Scientist: The target is an EthD family reductase from a Chloroflexota bacterium.

Target sequence: MVKLVSLMKRKQGLSREDFANWAVKEHSPLGLKFPGVRGYHISVLAPDQPETEFDGVFELWFDDMDSLQKALDSPAGHAARDDAMAHAEKRVHLRTQEHVIKDSH

Starting nanobody, numbered sequentially along the chain: QVQLVESGGGLVQAGGSLRLSCAASGSLGIIVSMGWYRQAPGKQRELVAAISSDGYINYADSVKGRFTISRDNAKNTVYLQMNSLKPGDTAVYYCNLLLADGVLETQYWGQGTQVTVSS

Folding the sequences together gives this model.
């Protein structure tokens, strides 16, 4: 499997709590509409984490790189990007090949 | 350096039309998308329309069929034709530019232009 890893920094004027609430409750439904998505996790900063370069990690699993790219180029992919632009000042997209050393389950 | 120059806002009666323009200049790198967002008092900034470098266009449901986004690639300029304007379209409209530098995507905003639709 391959994984899209997206890192986002919240816009000025948003609290970390507002960003986390948006990410989990308002943004996540857009990612669930990605064609071919097999898994979707969102991680936000722990409460005691000092300010750092990014506020959230968005992880989406796909069968292969072609499926990942088709999802990004789809209507759902464009909608998610445009929604993120309203809440994040910057983001990083990493297209990764996953190597499972130990499963979380 | 990146600069966005917006124009075309103003006051218009309901049912009227306006055309917004936004020209991007400076060290642009790779343009991923250009678009328009709006913010009414007490509300969050929301997408109006965006056009991606591959030509894909995304409209908010509230403006579909009334607004048209277009781009002049030679001038790095995006336009928003707003027809059949309603009082609910009253907001500050911001030009948005999304640039890529490798894996890093950074957005830039214009200063905003006021659009006011009177009933």

Colleague: All structures and effects here come from a prediction model, so real binding may differ.

Scientist: The first round is Y56R, in CDR2. The tyrosine rests against the target's P75 and H78. What happens?

Colleague: The mutant is predicted to bind worse, and the starting design remains the current lead. No reliable pose emerges, but a flexible, charged arginine probably substitutes poorly for a flat ring against those two residues.

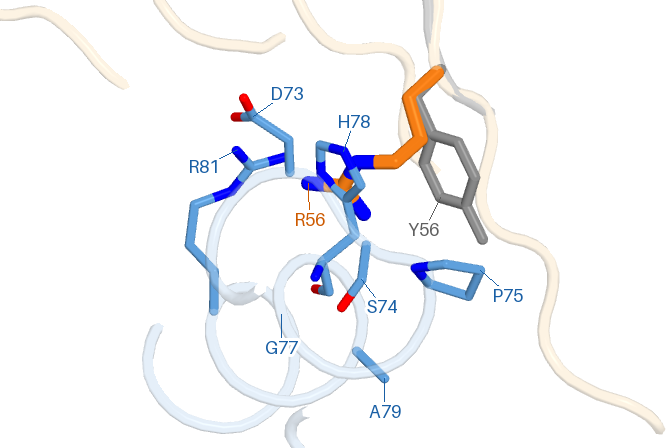
Y56R overlaid on the earlier pose near the target's P75 and H78, with the old side chain gray, the new one orange and target residues blue. In every panel, a dashed line is a polar contact in that particular model; the text goes by what most predictions agree on, which may be fewer bonds.

Scientist: What about V103I+Q107R, in CDR3? V103 touches the target's V92 and L94 and pairs backbones with H93. Q107 lies against the target's M85 and hydrogen-bonds to the backbone of M85 and A88.

Colleague: That pair is expected to hurt and is dropped. The model cannot place the nanobody with confidence, so neither mutation can be singled out.

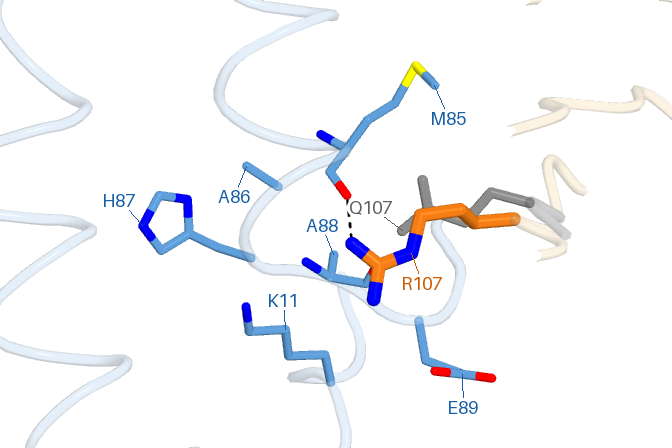
Q107R beside the target's M85, A88 and E89.

Scientist: Next is S52A, in CDR2, where the serine hydrogen-bonds to the target's H78 and R81.

Colleague: This is a better predicted binder and becomes the current lead. Alanine only grazes those residues, while the nanobody's D54 gains a hydrogen bond to H78. That new bond may make up for losing the hydroxyl.

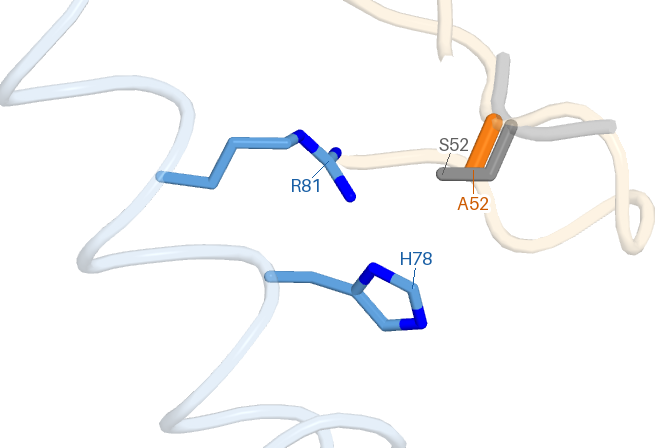
S52A with the target's H78 and R81.

Scientist: On that background, how does D54Q+N58V+E105Q fare? In CDR2, D54 hydrogen-bonds to the target's H78, and N58 to its D82. In CDR3, E105 has a backbone hydrogen bond and a salt bridge with the target's R91.

Colleague: It is predicted to impair binding severely, so we keep the current lead. There is no trustworthy pose. Valine's side chain cannot hydrogen-bond and glutamine cannot form a salt bridge, so several polar links may fail together.

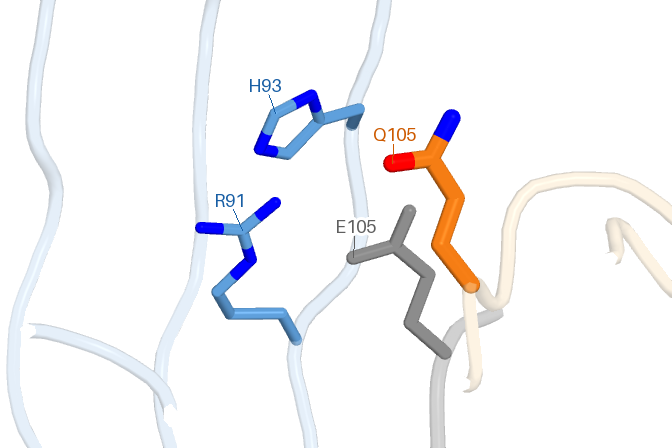
E105Q near the target's R91 and H93.

Scientist: Suppose Y56R comes back, now alongside A52. The tyrosine still sits on the target's P75 and H78.

Colleague: It is predicted to bind far worse than the current lead and is discarded. The placement is again uncertain. Two backgrounds now suggest that this helical patch prefers a ring to arginine.

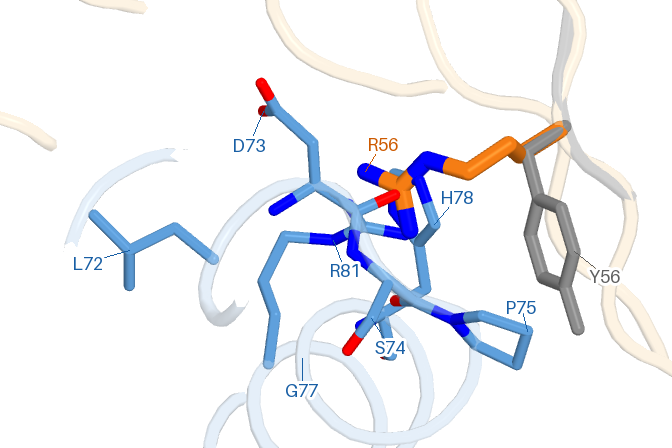
Y56R superimposed on the earlier pose, by the target's D73, P75 and H78.

Scientist: And N58S+V103P? N58 bonds to the target's D82, while V103 meets its strand at V92, H93 and L94.

Colleague: Predicted binding is essentially unchanged, and the current lead stays. Serine only brushes the target's H78 and D82, and the nanobody's Y37 loses contact with M85. Proline keeps both the nonpolar contacts and the backbone bond, presumably through its carbonyl, since it has no amide hydrogen. The N58 bond seems dispensable, at least in this pairing.

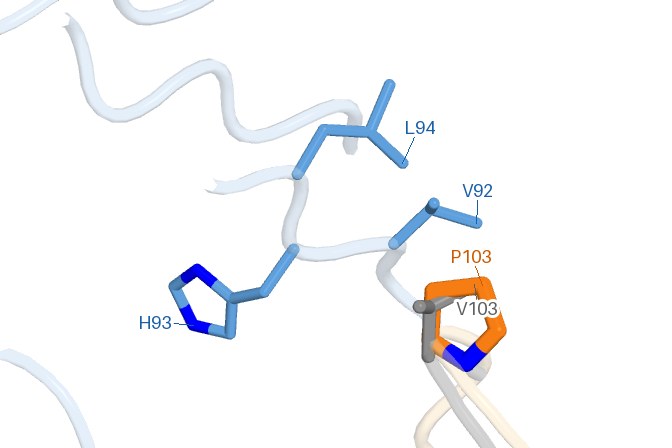
V103P against the target's V92, H93 and L94.

Scientist: What does E105W do alone? The glutamate holds the target's R91 by both backbone and salt bridge.

Colleague: It makes a poorer predicted binder and isn't kept. Tryptophan preserves the backbone bond and lies against the target's R81, R91 and H93, but the salt bridge is gone. Next to those arginines, negative charge appears to be worth more than extra contact area.

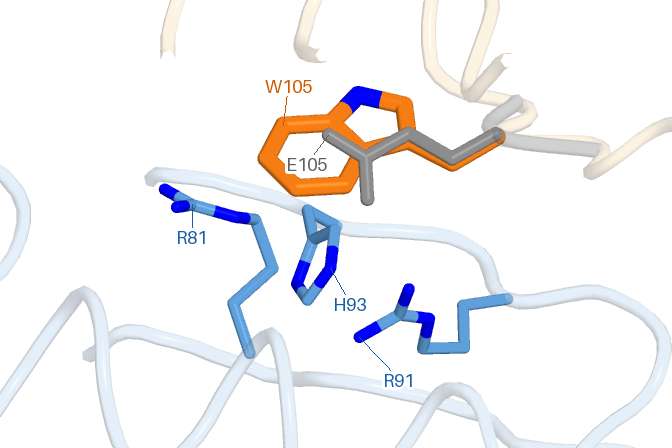
E105W among the target's R81, R91 and H93.

Scientist: Now Y56R+N96K. Y56 covers the target's P75 and H78, and N96, in CDR3, just skims its M85.

Colleague: The combination is predicted to destabilize the complex greatly, so it is set aside. No dependable pose results. Y56R alone did similar damage, which leaves the lysine's effect unknown.

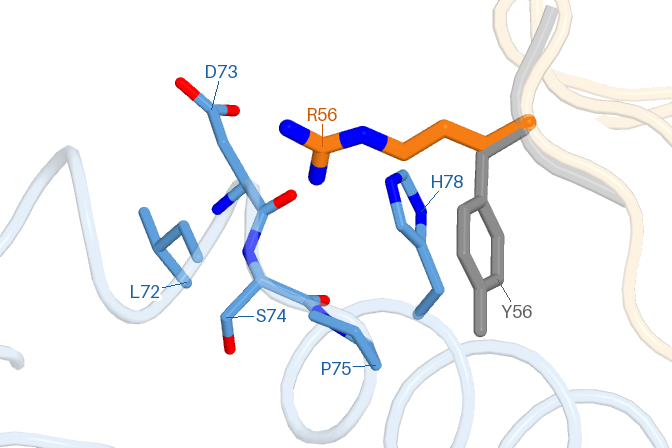
Y56R placed on the earlier pose, near the target's D73, P75 and H78.

Scientist: How about N58M+L98M+L104Y? N58 bonds to the target's D82. In CDR3, L98 leans on the target's R81 and M85, and L104 on its K90.

Colleague: These are expected to hurt, and the current lead holds. The longer side chains might crowd the interface, but without a credible pose that is a guess.

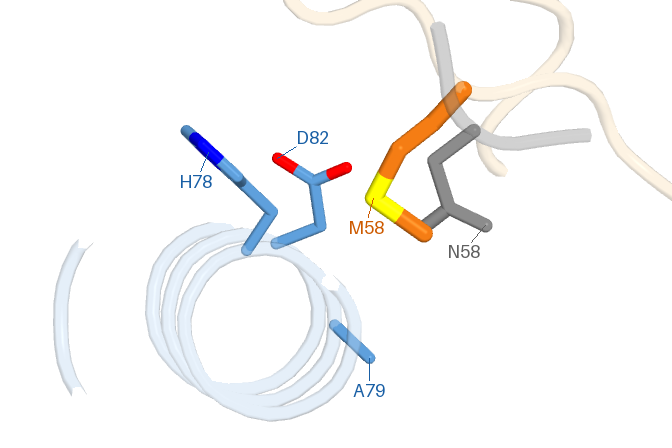
N58M near the target's H78, A79 and D82.

Scientist: Then take S33A+D54N. S33, in CDR1, hardly reaches the target's R81, and D54 hydrogen-bonds to its H78.

Colleague: That variant is predicted to bind worse and goes no further. Its position on the target is unresolved. Neutralizing the aspartate could weaken the link to H78, though this round cannot separate the two mutations.

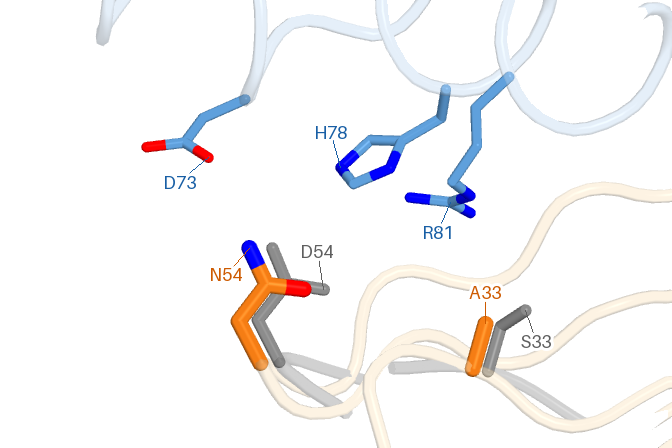
D54N and S33A with the target's D73, H78 and R81.

Scientist: What of V32T+V103K? V32, in CDR1, makes glancing contact with the target's R81. V103 sits on its V92 and L94, with the backbone bond to H93.

Colleague: It is a much poorer predicted binder, so neither is retained. The model settles on no convincing pose. Valine and proline both fit that nonpolar patch, so a charged lysine is a plausible culprit, but threonine may contribute.

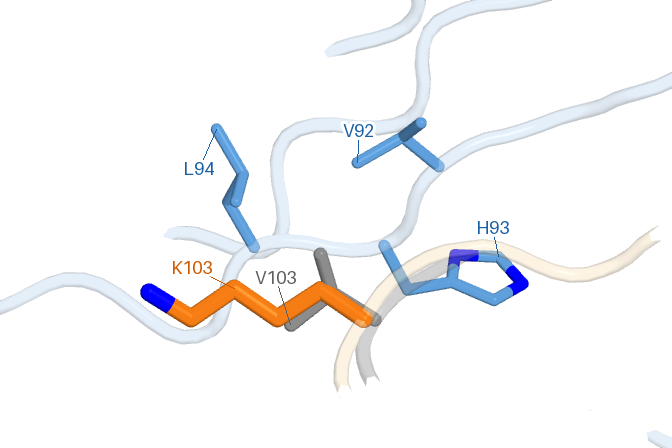
V103K by the target's V92, H93 and L94.

Scientist: This round is S33W+Y56T+T106K. S33 grazes the target's R81, Y56 rests on its P75 and H78, and T106, in CDR3, scarcely meets its E89.

Colleague: The set is predicted to impair binding badly and is dropped, with no reliable contacts to inspect. Losing the ring at 56 may matter, as may forcing tryptophan into a serine's space.

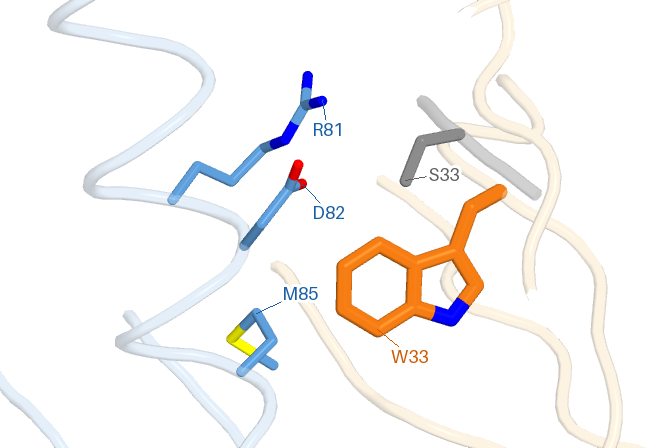
S33W near the target's R81, D82 and M85.

Scientist: What about S33A+A52S+Q107P? S33 lightly touches the target's R81, and A52 its H78 and R81. Q107 contacts the target's M85 and bonds to the backbone of M85 and A88.

Colleague: This is predicted to bind far better, and it becomes the current lead. A33 still only grazes R81, and the restored S52 bonds to H78 and R81 again. P107 gives up the glutamine's hydrogen bonds and nestles against the target's M85 and E89. The nanobody's Y37 loses M85, and its D54 loses the bond to H78.

Scientist: Can any one mutation take the credit?

Colleague: No. Proline may stiffen CDR3 in a useful shape, but it isn't tested alone. Since alanine at 52 was favored earlier, the best choice there may depend on the other positions.

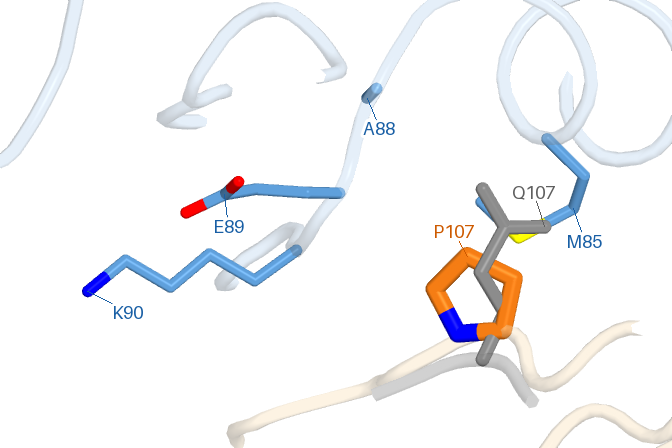
Q107P beside the target's M85, A88 and E89.

Scientist: From there, consider I30T+L98V. I30, in CDR1, has no lasting contact with the target, while L98 lies against its R81 and M85.

Colleague: The pair is predicted to stabilize the complex and is carried forward as the current lead. T30 makes no steady contact either. V98 touches only M85, and the nanobody's framework W109 now meets the target's A86. A smaller residue at 98 may let the surfaces settle closer, although an indirect effect of T30 is possible.

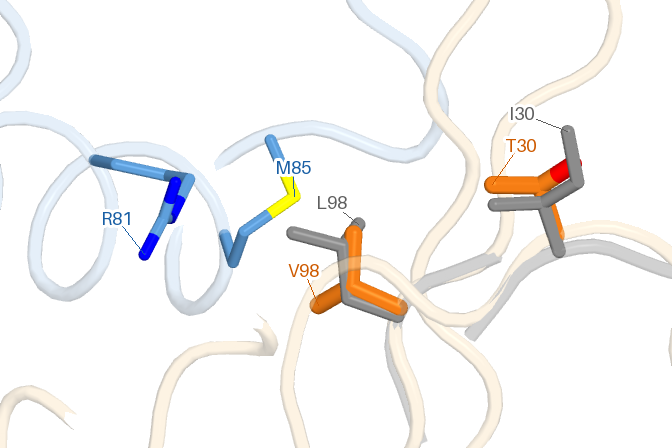
L98V and I30T, shown with the target's R81 and M85.

Scientist: And Y56F, replacing the tyrosine on the target's P75 and H78?

Colleague: It is expected to make no real difference, so tyrosine stays. Phenylalanine makes the same contacts. Together with the arginine results, that suggests the ring matters and the hydroxyl adds little.

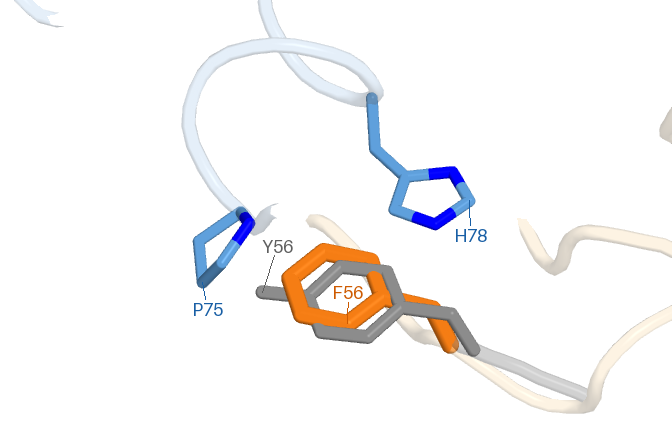
Y56F against the target's P75 and H78.

Scientist: How does N58H+E105W+P107Y do? N58 bonds to the target's D82, E105 pairs with its R91, and P107 touches its M85 and E89.

Colleague: It is predicted to bind much worse and is not adopted. The pose is too uncertain to read. E105W was already unfavorable alone, and the larger rings at 58 and 107 may add to the cost.

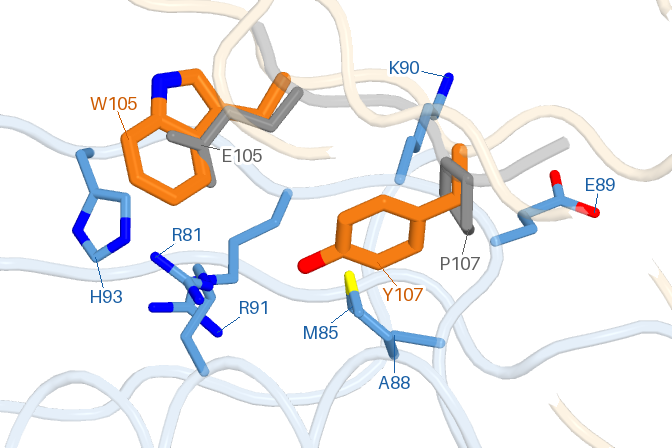
P107Y and E105W near the target's M85, E89, R91 and H93.

Scientist: What about V98W, where valine contacts the target's M85?

Colleague: That is expected to hurt greatly, so valine remains. Tryptophan reaches the target's M85 and R91, but the nanobody's S52 loses its bond to R81 and P107 comes off M85. The nanobody's R45 also moves away from the target's like-charged K11. The bulky ring probably pushes the partners out of their fit.

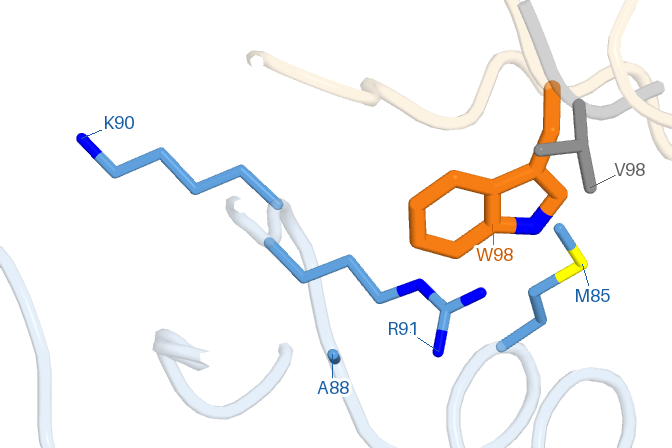
V98W with the target's M85 and R91.

Scientist: Which design comes out best overall?

Colleague: The one carrying I30T+S33A+L98V+Q107P, with serine back at 52. It is a far better predicted binder than the start, and its interface is modelled with confidence.

Final sequence: QVQLVESGGGLVQAGGSLRLSCAASGSLGTIVAMGWYRQAPGKQRELVAAISSDGYINYADSVKGRFTISRDNAKNTVYLQMNSLKPGDTAVYYCNLVLADGVLETPYWGQGTQVTVSS

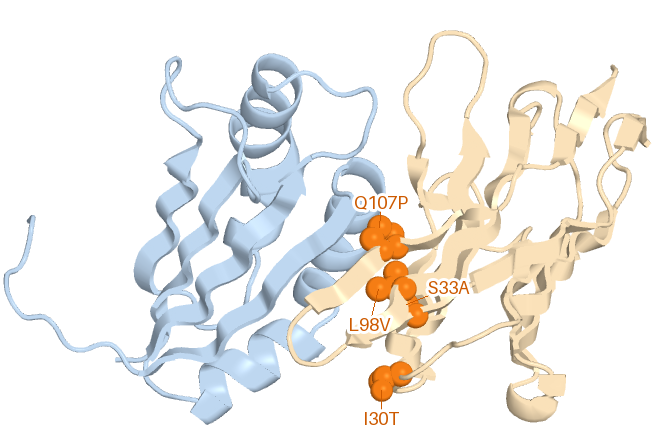
The whole final complex, with the target pale blue, the nanobody pale orange and side chains that differ from the start as orange spheres.

Scientist: So what does this target want from a binder?

Colleague: Along the target's helical face, the predictions favor an aromatic ring at nanobody position 56, over P75 and H78. They favor a small residue at 52 and a compact nonpolar one at 98, against M85. Proline at 107, also on M85, and alanine at 33 belong to the best combination, though neither is isolated.

In that design, the nanobody's D54 and N58 hydrogen-bond to the target's H78 and D82. Framework residues Y37, L47 and W109 add contacts around the target's D82 and A86.

Along the target's strand, the predictions favor CDR3 backbone pairing with R91 and H93, valine or proline at 103 over V92 and L94, and glutamate at 105 for the R91 salt bridge. They argue against arginine at 56 and tryptophan at 98 or 105. Every variant that adds a lysine or arginine is also predicted to bind worse, though most carry other mutations too.